User: The target is a RiboL-PSP-HEPN domain-containing protein from Lachnospiraceae, or possibly one domain of it: MPSKAYKTFQKNLNQVNKLIETYNHELERNSGRGKKSLDHLTRAGLIFLCSSFEVYVESVIYETGNFITRKIYQPKKLPMEAKKTISDAVKKEKNDISPILFYDDWKEYYRKLIYYDIKKLNTPKVQNIQQLFKNYFGISENEIDDTAFPFKSLDDIISTRGDVAHNIYSEKYLRKGKLLEYVDTIKACVLEMDKLLYK

The starting design is a 78-residue minibinder: GFAEVKKKQTELYKAFEAGGSEAEEIAAAKKLLAVVDKYEKDNSEDDMSDKQKRFLADARDQVKDTYEKRVVKSFLKN

Backbone model:
């Protein structure tokens, strides 16, 4: 059963699909000429694609944290890595949190830790995603294989969005074929991430 | 009352933790949904605190998760 975040990601891709449809229509009107004049469509598409991915990452992690608090009554049932994350956070606080509040309110504290880490997540690089999945869900870092498709290209795609947004992209225009390749890669990343979290 | 909602929620948690059958989890979820529905029928939104509203919404999500048979893979390893 896919996450709500996955379903939202699919809907958000409609903007990218509409931009590609407009691009194709205008290109056919001009017999394939004028690709540079259509650069705003492919640039907008990349920005929407990467934003949709960032929303997915934040949403799926928060949704999964909430799901865990609805399935686990006692914190000892959490994955070992999640228990360690909570324990380490408690130890760092100068003001002691009552042991009763910790055991009785672990769900609120767990959700709060996730929220703070999501808020600090500026641009989700593969390593940040790996750490969050491990620290909160007990998913080994190597389950997101950054040496193979689809995740090996993820950081490069996000970097390209930054270059496009700052108008420093090295090519004269972003080609439609390249955008389509990025769409396929991001969709595969989202699918792999969702399958790691949900059956 | 609201205490009955909390009681039925705890029973659903225990059904999951005991390794009960899917049927036992669904039965506990049906009981929880019934008490949530009754409480919301018997009390207006103005009569409920924000904390109570969030608790009832979480309980409905818990019921939905049980019927949809959603499973986080990290639990399958433990």
């Amino acid at each position: 059963m896919p996450s709500k975040a996955y379903k939202t990601f699919q809907k958000n891709l409609n903007q990218v699909n509409k931009l590609i449809e407009t691009y194709n229509h205008e290109l056919e009107r001009n017999s394939g000429r004028g690709k540079k004049s259509l650069d705003h469509l492919t640039r907008a598409g990349l920005i929407f694609l990467c934003s949709s991915f960032e929303v997915y990452v934040e949403s799926v992690i928060y949704e999964t944290g909430n799901f865990i608090t609805r399935k686990i009554y006692q914190p000892k049932k959490l994955p070992m890595e999640a228990k360690k994350t909570i324990s380490d956070a408690v130890k760092k606080e100068k003001n002691d949190i009552s042991p009763i509040l910790f055991y009785d309110d672990w769900k609120e504290y767990y959700r709060k830790l996730i929220y703070y880490d999501i808020k600090k997540l500026n641009t989700p690089k593969v390593q940040n995603i790996q750490q969050l999945f491990k620290n909160y869900f007990g998913i080994s870092e190597n389950e997101i294989d950054d040496t193979a498709f689809p995740f090996k290209s993820l950081d490069d795609i996000i970097s390209t969005r930054g270059d496009v947004a700052h108008n420093i992209y090295s090519e004269k225009y972003l080609r439609k074929g390249k955008l389509l390749e990025y769409v396929d890669t991001i969709k595969a990343c989202v699918l792999e991430m969702d399958k790691l979290l949900y059956k | 009352g609201f205490a009955e909602v909390k009681k039925k929620q705890t029973e659903l948690y225990k059904a999951f933790e005991a390794g009960g059958s899917e049927a036992e989890e669904i039965a506990a979820a049906k009981k929880l949904l019934a008490v949530v529905d009754k409480y919301e029928k018997d009390n207006s939104e103005d009569d409920m605190s924000d904390k109570q509203k969030r608790f009832l919404a979480d309980a409905r999500d818990q019921v939905k998760d049980t019927y949809e048979k959603r499973v986080v893979k990290s639990f399958l390893k433990n």

Where do they meet?

Reply: Mainly along the target's Glu63 to Tyr73. The binder's helix 1 lies against target Thr69 to Tyr73, and helix 3 faces target Phe67, Arg70 and the N-terminus. The binder's closing loop covers target Phe67 and Ile68 and runs beside target Lys195 to Lys199. Every structure and binding outcome here is computed, not measured.

Each trial starts from the best design so far, the incumbent, and is compared with it.

User: Would V72P tighten or loosen the grip on the target?

Reply: Neither, by prediction, so the starting design remains the incumbent. In the binder's loop, proline rests on target Phe67 as valine does, which may be why it is tolerated. Binder Lys73 loses its hydrogen bond to the target's Lys195 backbone and its packing on Leu196, at little apparent cost.

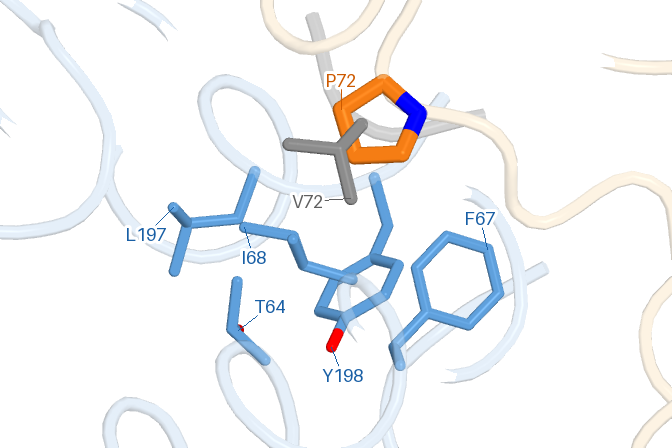
V72P is shown with the old side chain gray, the new one orange and target residues, including Phe67, Ile68 and Tyr198, blue. Each close-up shows one of several predicted models, with close polar atoms joined by dashes; the discussion ignores those that don't recur across predictions.

User: Is binding preserved, improved or reduced following Q62N?

Reply: Reduced, in the model. Binder Gln62, in helix 3, lies against target Arg70 and hydrogen-bonds to its backbone. Asparagine has the same amide on a shorter chain and may not reach, though the variant has no reliable placement to confirm this.

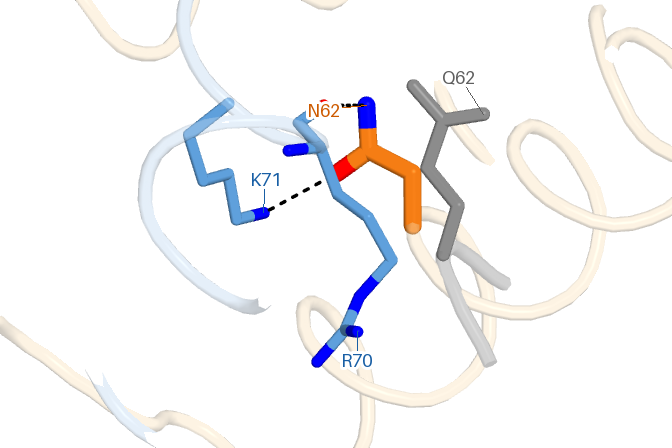
Q62N is shown beside target Arg70 and Lys71.

User: How does the E68W variant compare with the incumbent in affinity?

Reply: Its predicted affinity falls short. Binder Glu68, in helix 3, touches target Met1. A bulky indole may fit poorly there, but the model cannot place this variant with confidence.

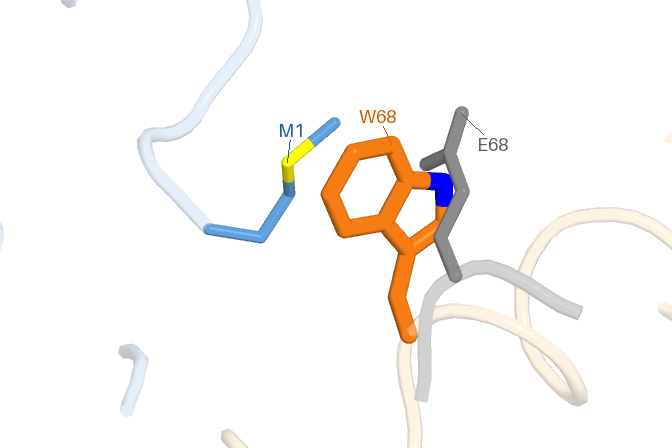
E68W is laid onto the earlier design's pose beside target Met1.

User: Does E17Y weaken or strengthen the grip?

Reply: It is predicted to weaken it. Binder Glu17, in helix 1, hydrogen-bonds to the backbone of target Tyr73. A large neutral ring may be unable to stand in for the carboxylate, although the variant's own contacts are uncertain.

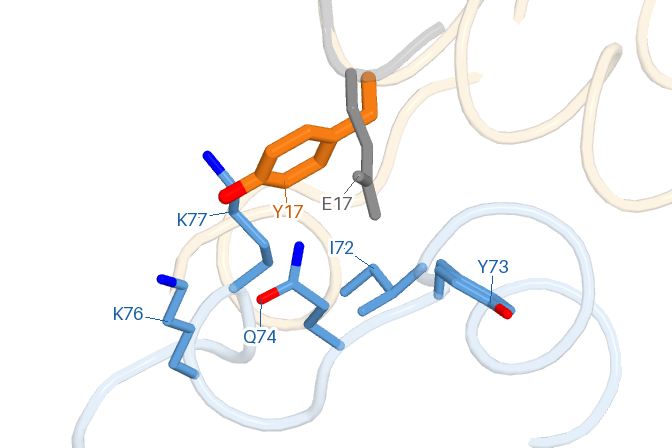
E17Y is overlaid on the earlier pose near target Ile72, Tyr73 and Gln74.

User: Classify the effect of R70N on binding as increased, decreased or unchanged.

Reply: About unchanged, as computed, so the incumbent stays. The binder's loop residue Arg70 forms a salt bridge with target Glu63, hydrogen-bonds to Tyr198 and touches Met1, Phe67 and Tyr198. Asparagine keeps only the Phe67 contact, and binder Lys73 comes off target Leu196. The arginine's extra contacts seem to add little.

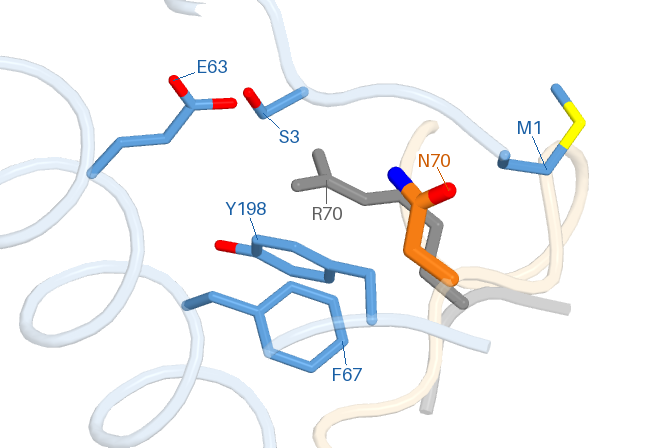
R70N is shown among target Met1, Glu63, Phe67 and Tyr198.

User: True or false: compared with the incumbent, D65E changes binding very little.

Reply: False; predicted binding improves, and D65E is carried forward. Binder Asp65, in helix 3, touches target Phe67 and forms a salt bridge with target Arg70. Glutamate does the same and also packs against that arginine.

Nearby, binder Asp58 gains salt bridges to target Arg70 and Arg111, and binder Asp61 to target Arg70, while binder Lys73 loses its hydrogen bond to the target's Lys195 backbone. The extra methylene may let the helix's acidic face settle better against this basic patch.

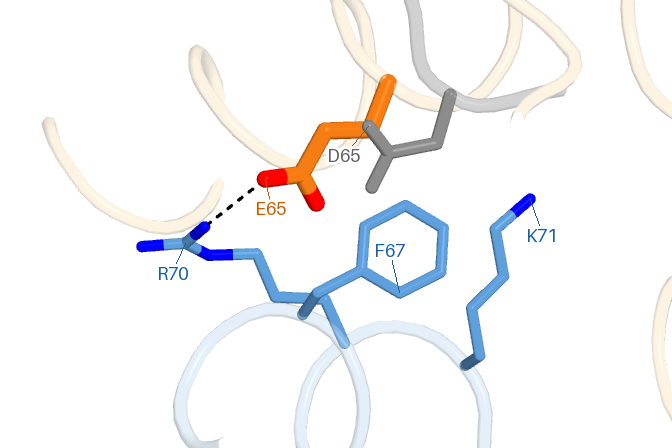
D65E is shown with target Phe67, Arg70 and Lys71.

User: Would E65M tighten or loosen the grip?

Reply: Loosen it greatly, the model predicts. Methionine could offer packing like that of binder Glu65 on target Phe67 and Arg70, but cannot form the salt bridge. No dependable pose emerges. Taken with the aspartate result, this suggests that both charge and reach matter.

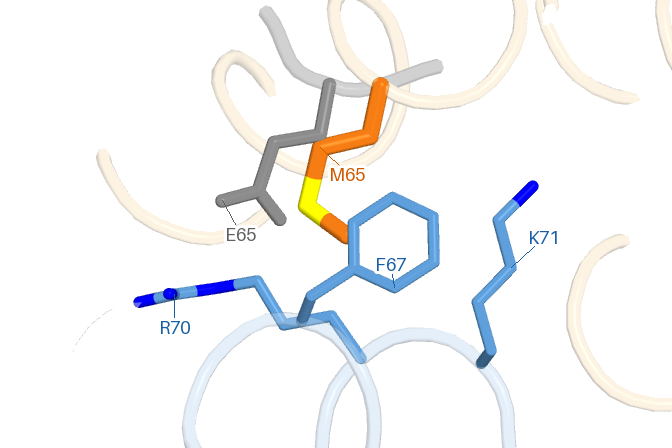
E65M is shown with target Phe67, Arg70 and Lys71.

User: Is binding preserved, improved or reduced following E17V?

Reply: Sharply reduced, by prediction. In this incumbent, binder Glu17 rests against target Tyr73. Valine is short, branched and less suited to helices, so it may lose that contact or unsettle helix 1. How the variant sits is unresolved.

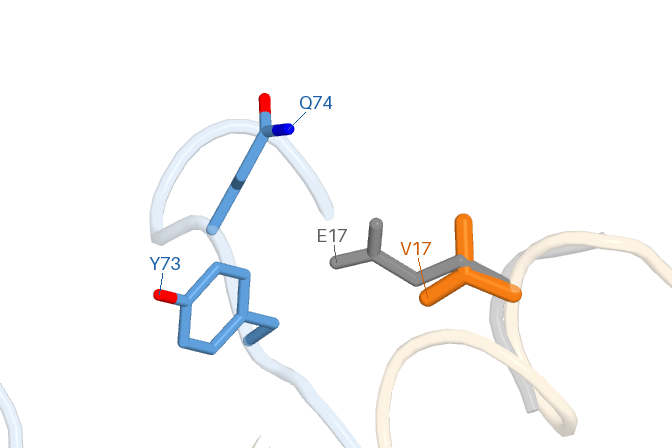
E17V is laid onto the earlier pose near target Tyr73 and Gln74.

User: How does the K77Q variant compare in affinity?

Reply: It falls below the incumbent in the model. Binder Lys77, in the loop, pairs with target Glu143 in the starting design but has no lasting contact in the incumbent, and neither does glutamine. Elsewhere, binder Asp61 loses its bridge to target Arg70 and binder Val72 leaves target Ile68, while binder Arg70 gains a hydrogen bond to target Tyr198. Contacts at the substituted position do not explain the result.

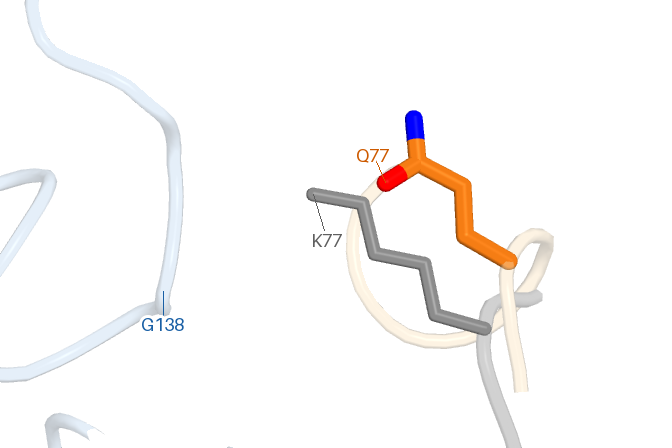
K77Q is shown with target Gly138.

User: Does E68V weaken or strengthen the grip?

Reply: It weakens the predicted grip severely. Binder Glu68 leans on target Met1, and the valine variant finds no trustworthy arrangement. Since tryptophan also does worse, glutamate's charge or its suitability for a helix may matter. The Met1 contact alone hardly explains so large a drop.

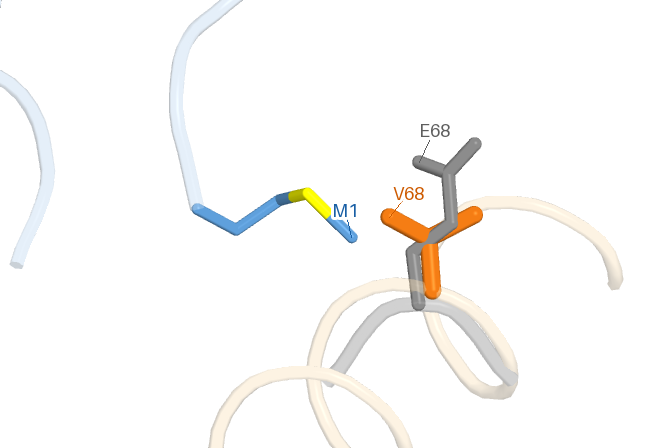
E68V is overlaid on the earlier pose beside target Met1.

User: Classify binding after Y13W as increased, decreased or unchanged.

Reply: Decreased, as modelled. Binder Tyr13, in helix 1, hydrogen-bonds to the target's Thr69 backbone and nestles against target Arg70, Lys71, Ile72, Tyr73 and Lys107. Tryptophan bonds to the backbones of target Thr69 and Arg70 but packs only on Tyr73 and Lys107.

Binder Thr10 gains contact with target Tyr73, but the salt bridges from binder Asp58 to target Arg111 and binder Asp61 to target Arg70 disappear. Added hydrogen bonding apparently does not compensate for the altered fit.

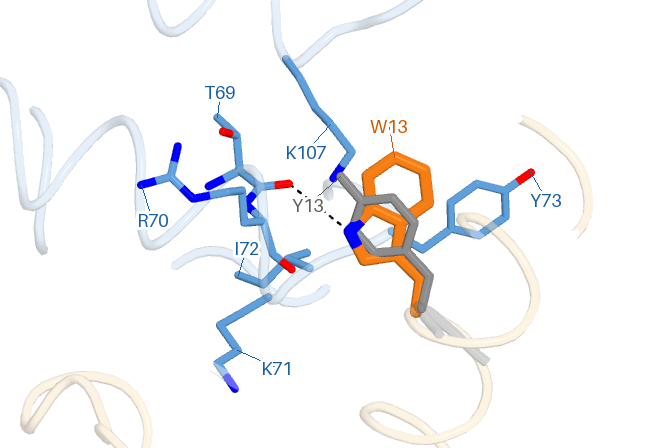
Y13W is shown with target Thr69 to Tyr73 and Lys107.

User: True or false: Q62D changes binding very little.

Reply: False; predicted binding deteriorates greatly, and the variant cannot be placed reliably. An acid near target Arg70 might look attractive, but binder Gln62 hydrogen-bonds to that residue's backbone. Aspartate is short, like asparagine, and also lacks a side-chain hydrogen-bond donor, so it probably cannot fill that role.

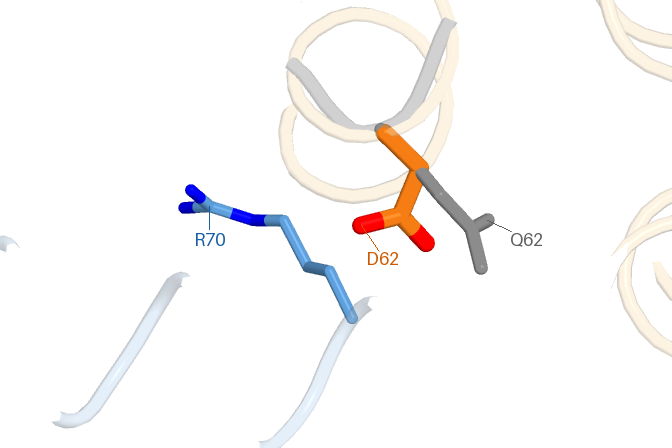
Q62D is laid onto the earlier pose beside target Arg70.

User: Would Y13L tighten or loosen the grip?

Reply: Loosen it, by prediction. Leucine still touches target Lys71, Ile72 and Tyr73, but gives up tyrosine's hydrogen bond to target Thr69 and its packing on target Arg70 and Lys107. Binder Thr10 and Lys14 now meet target Tyr73, while the same salt bridges vanish as with tryptophan. A smaller, purely nonpolar side chain seems to do only part of the job.

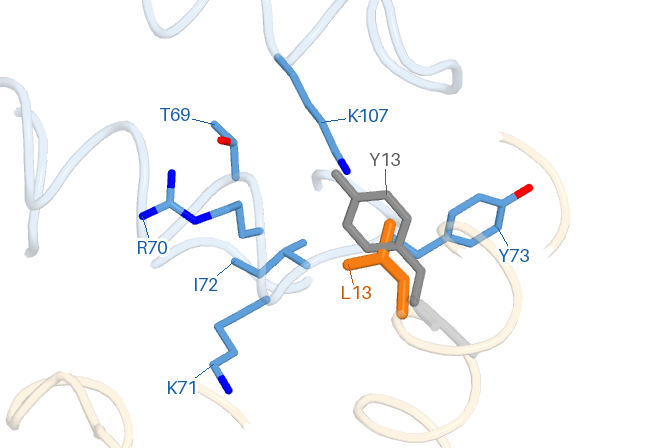
Y13L is shown with target Thr69 to Tyr73 and Lys107.

User: Is binding preserved, improved or reduced following F16E?

Reply: Reduced, as computed. Binder Phe16, in helix 1, lies against target Lys71, and glutamate trades that packing for a salt bridge. Binder Thr10 picks up target Tyr73, but binder Val72 leaves target Tyr198, and binder Asp58 and Asp61 lose their bridges to target Arg111 and Arg70, respectively. Covering the lysine's hydrocarbon stem may be worth more than pairing with its charge.

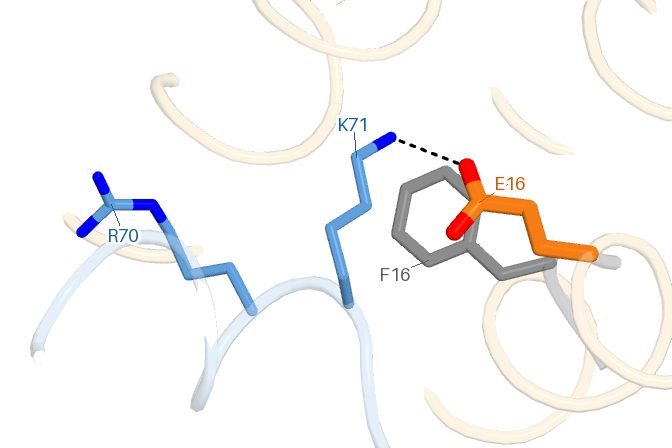
F16E is shown beside target Arg70 and Lys71.

User: How does the F75S variant compare in affinity?

Reply: It is expected to fall far short of the incumbent. Binder Phe75 reaches from the loop onto target Ile68, Lys71 and Ile72. Small, polar serine cannot cover that largely nonpolar surface, and the model settles on no convincing pose. The ring probably anchors the loop.

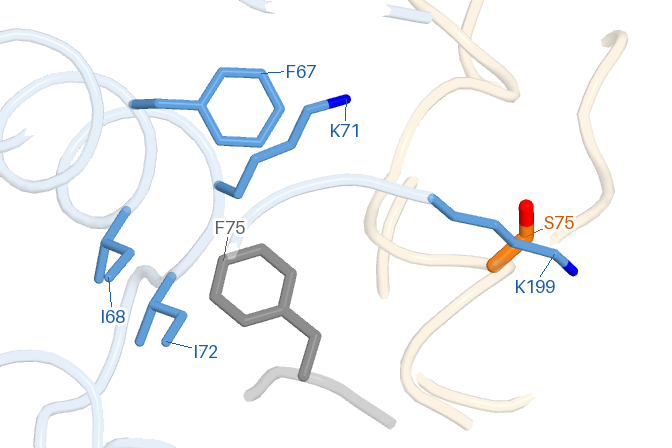
F75S is overlaid on the earlier pose near target Phe67, Ile68, Lys71 and Ile72.

User: Does D61E weaken or strengthen the grip?

Reply: It strengthens the predicted grip, and joins D65E in the incumbent. Binder Asp61, in helix 3, touches target Arg70 and forms a salt bridge with it. Glutamate keeps the packing but bridges to target Lys4 instead, which may offset repulsion between that lysine and binder Lys64.

Binder Thr10 also gains contact with target Tyr73, and binder Lys73 recovers its hydrogen bond to the target's Lys195 backbone, while binder Val72 leaves target Ile68.

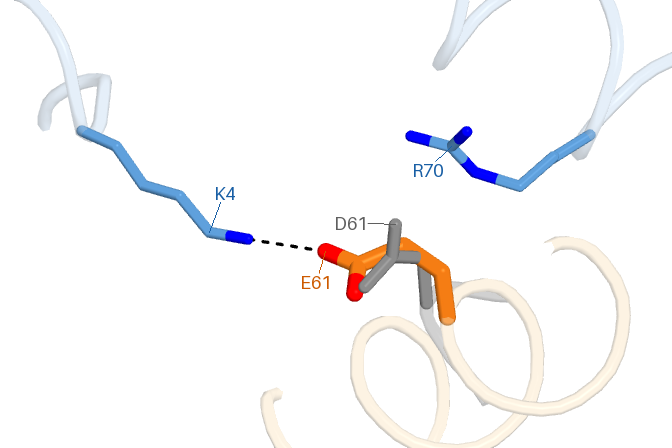
D61E is shown with target Lys4 and Arg70.

User: Classify the effect of Y13M on binding as increased, decreased or unchanged.

Reply: Decreased, in the model, so the incumbent stays. Methionine keeps binder Tyr13's packing along target Arg70 to Tyr73, but not the Thr69 hydrogen bond or the Lys107 contact. Binder Lys14 gains contact with target Tyr73, and binder Phe16 and Glu17 with target Ile72.

Against that, binder Asp58 loses its bridge to target Arg111, binder Glu65 its packing on target Arg70, and binder Val71 its packing on target Lys199. Tyrosine seems to combine broad packing and hydrogen bonding in a way that no tested replacement does.

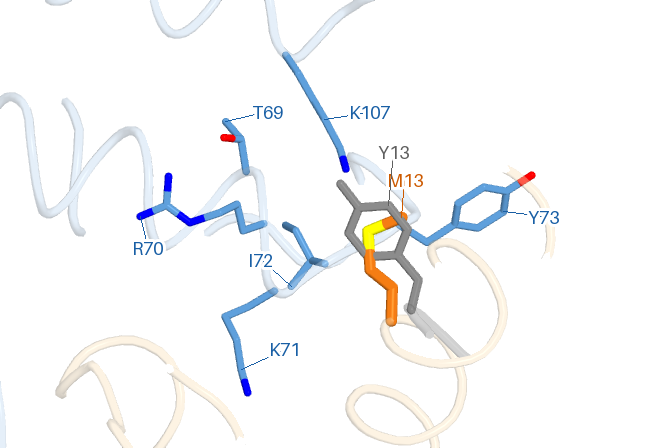
Y13M is shown with target Thr69 to Tyr73 and Lys107.

User: Which design is best overall?

Reply: The one carrying D61E and D65E: GFAEVKKKQTELYKAFEAGGSEAEEIAAAKKLLAVVDKYEKDNSEDDMSDKQKRFLADAREQVKETYEKRVVKSFLKN

It is predicted to bind far better than the starting design, and its modelled interface is moderately confident.

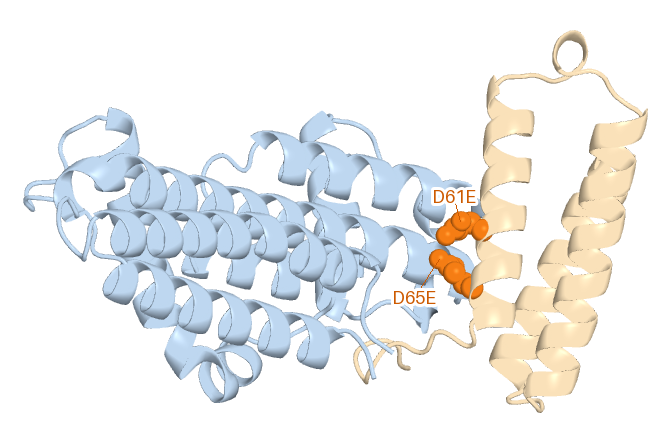
The whole final complex is shown with the target pale blue, the binder pale orange and the side chains changed by D61E and D65E as orange spheres.

User: What does this target want from a binder?

Reply: The predictions favor an acidic face on binder helix 3, meeting target Lys4, Arg70 and Arg111. Glutamate is preferred to aspartate at binder positions 61 and 65, with Asp58 adding salt bridges. On that helix they also favor Gln62, whose amide reaches the target backbone, and keeping Glu68.

Aromatic binder residues appear to carry much of the packing: Tyr13 along target Thr69 to Tyr73, Phe16 on target Lys71, and Phe75, which in the final model lies on target Thr64, Ile68 and Phe137. The binder's loop also pairs its backbone with target Leu197 and Lys199, and tolerates asparagine at position 70 or proline at 72, at least in the starting design.

The predictions argue against shortening binder Gln62, removing the charge at 65, or giving up those aromatic residues, even for a new salt bridge or hydrogen bond. They also favor retaining binder Glu17 and Lys77, although neither has a steady contact in the final model.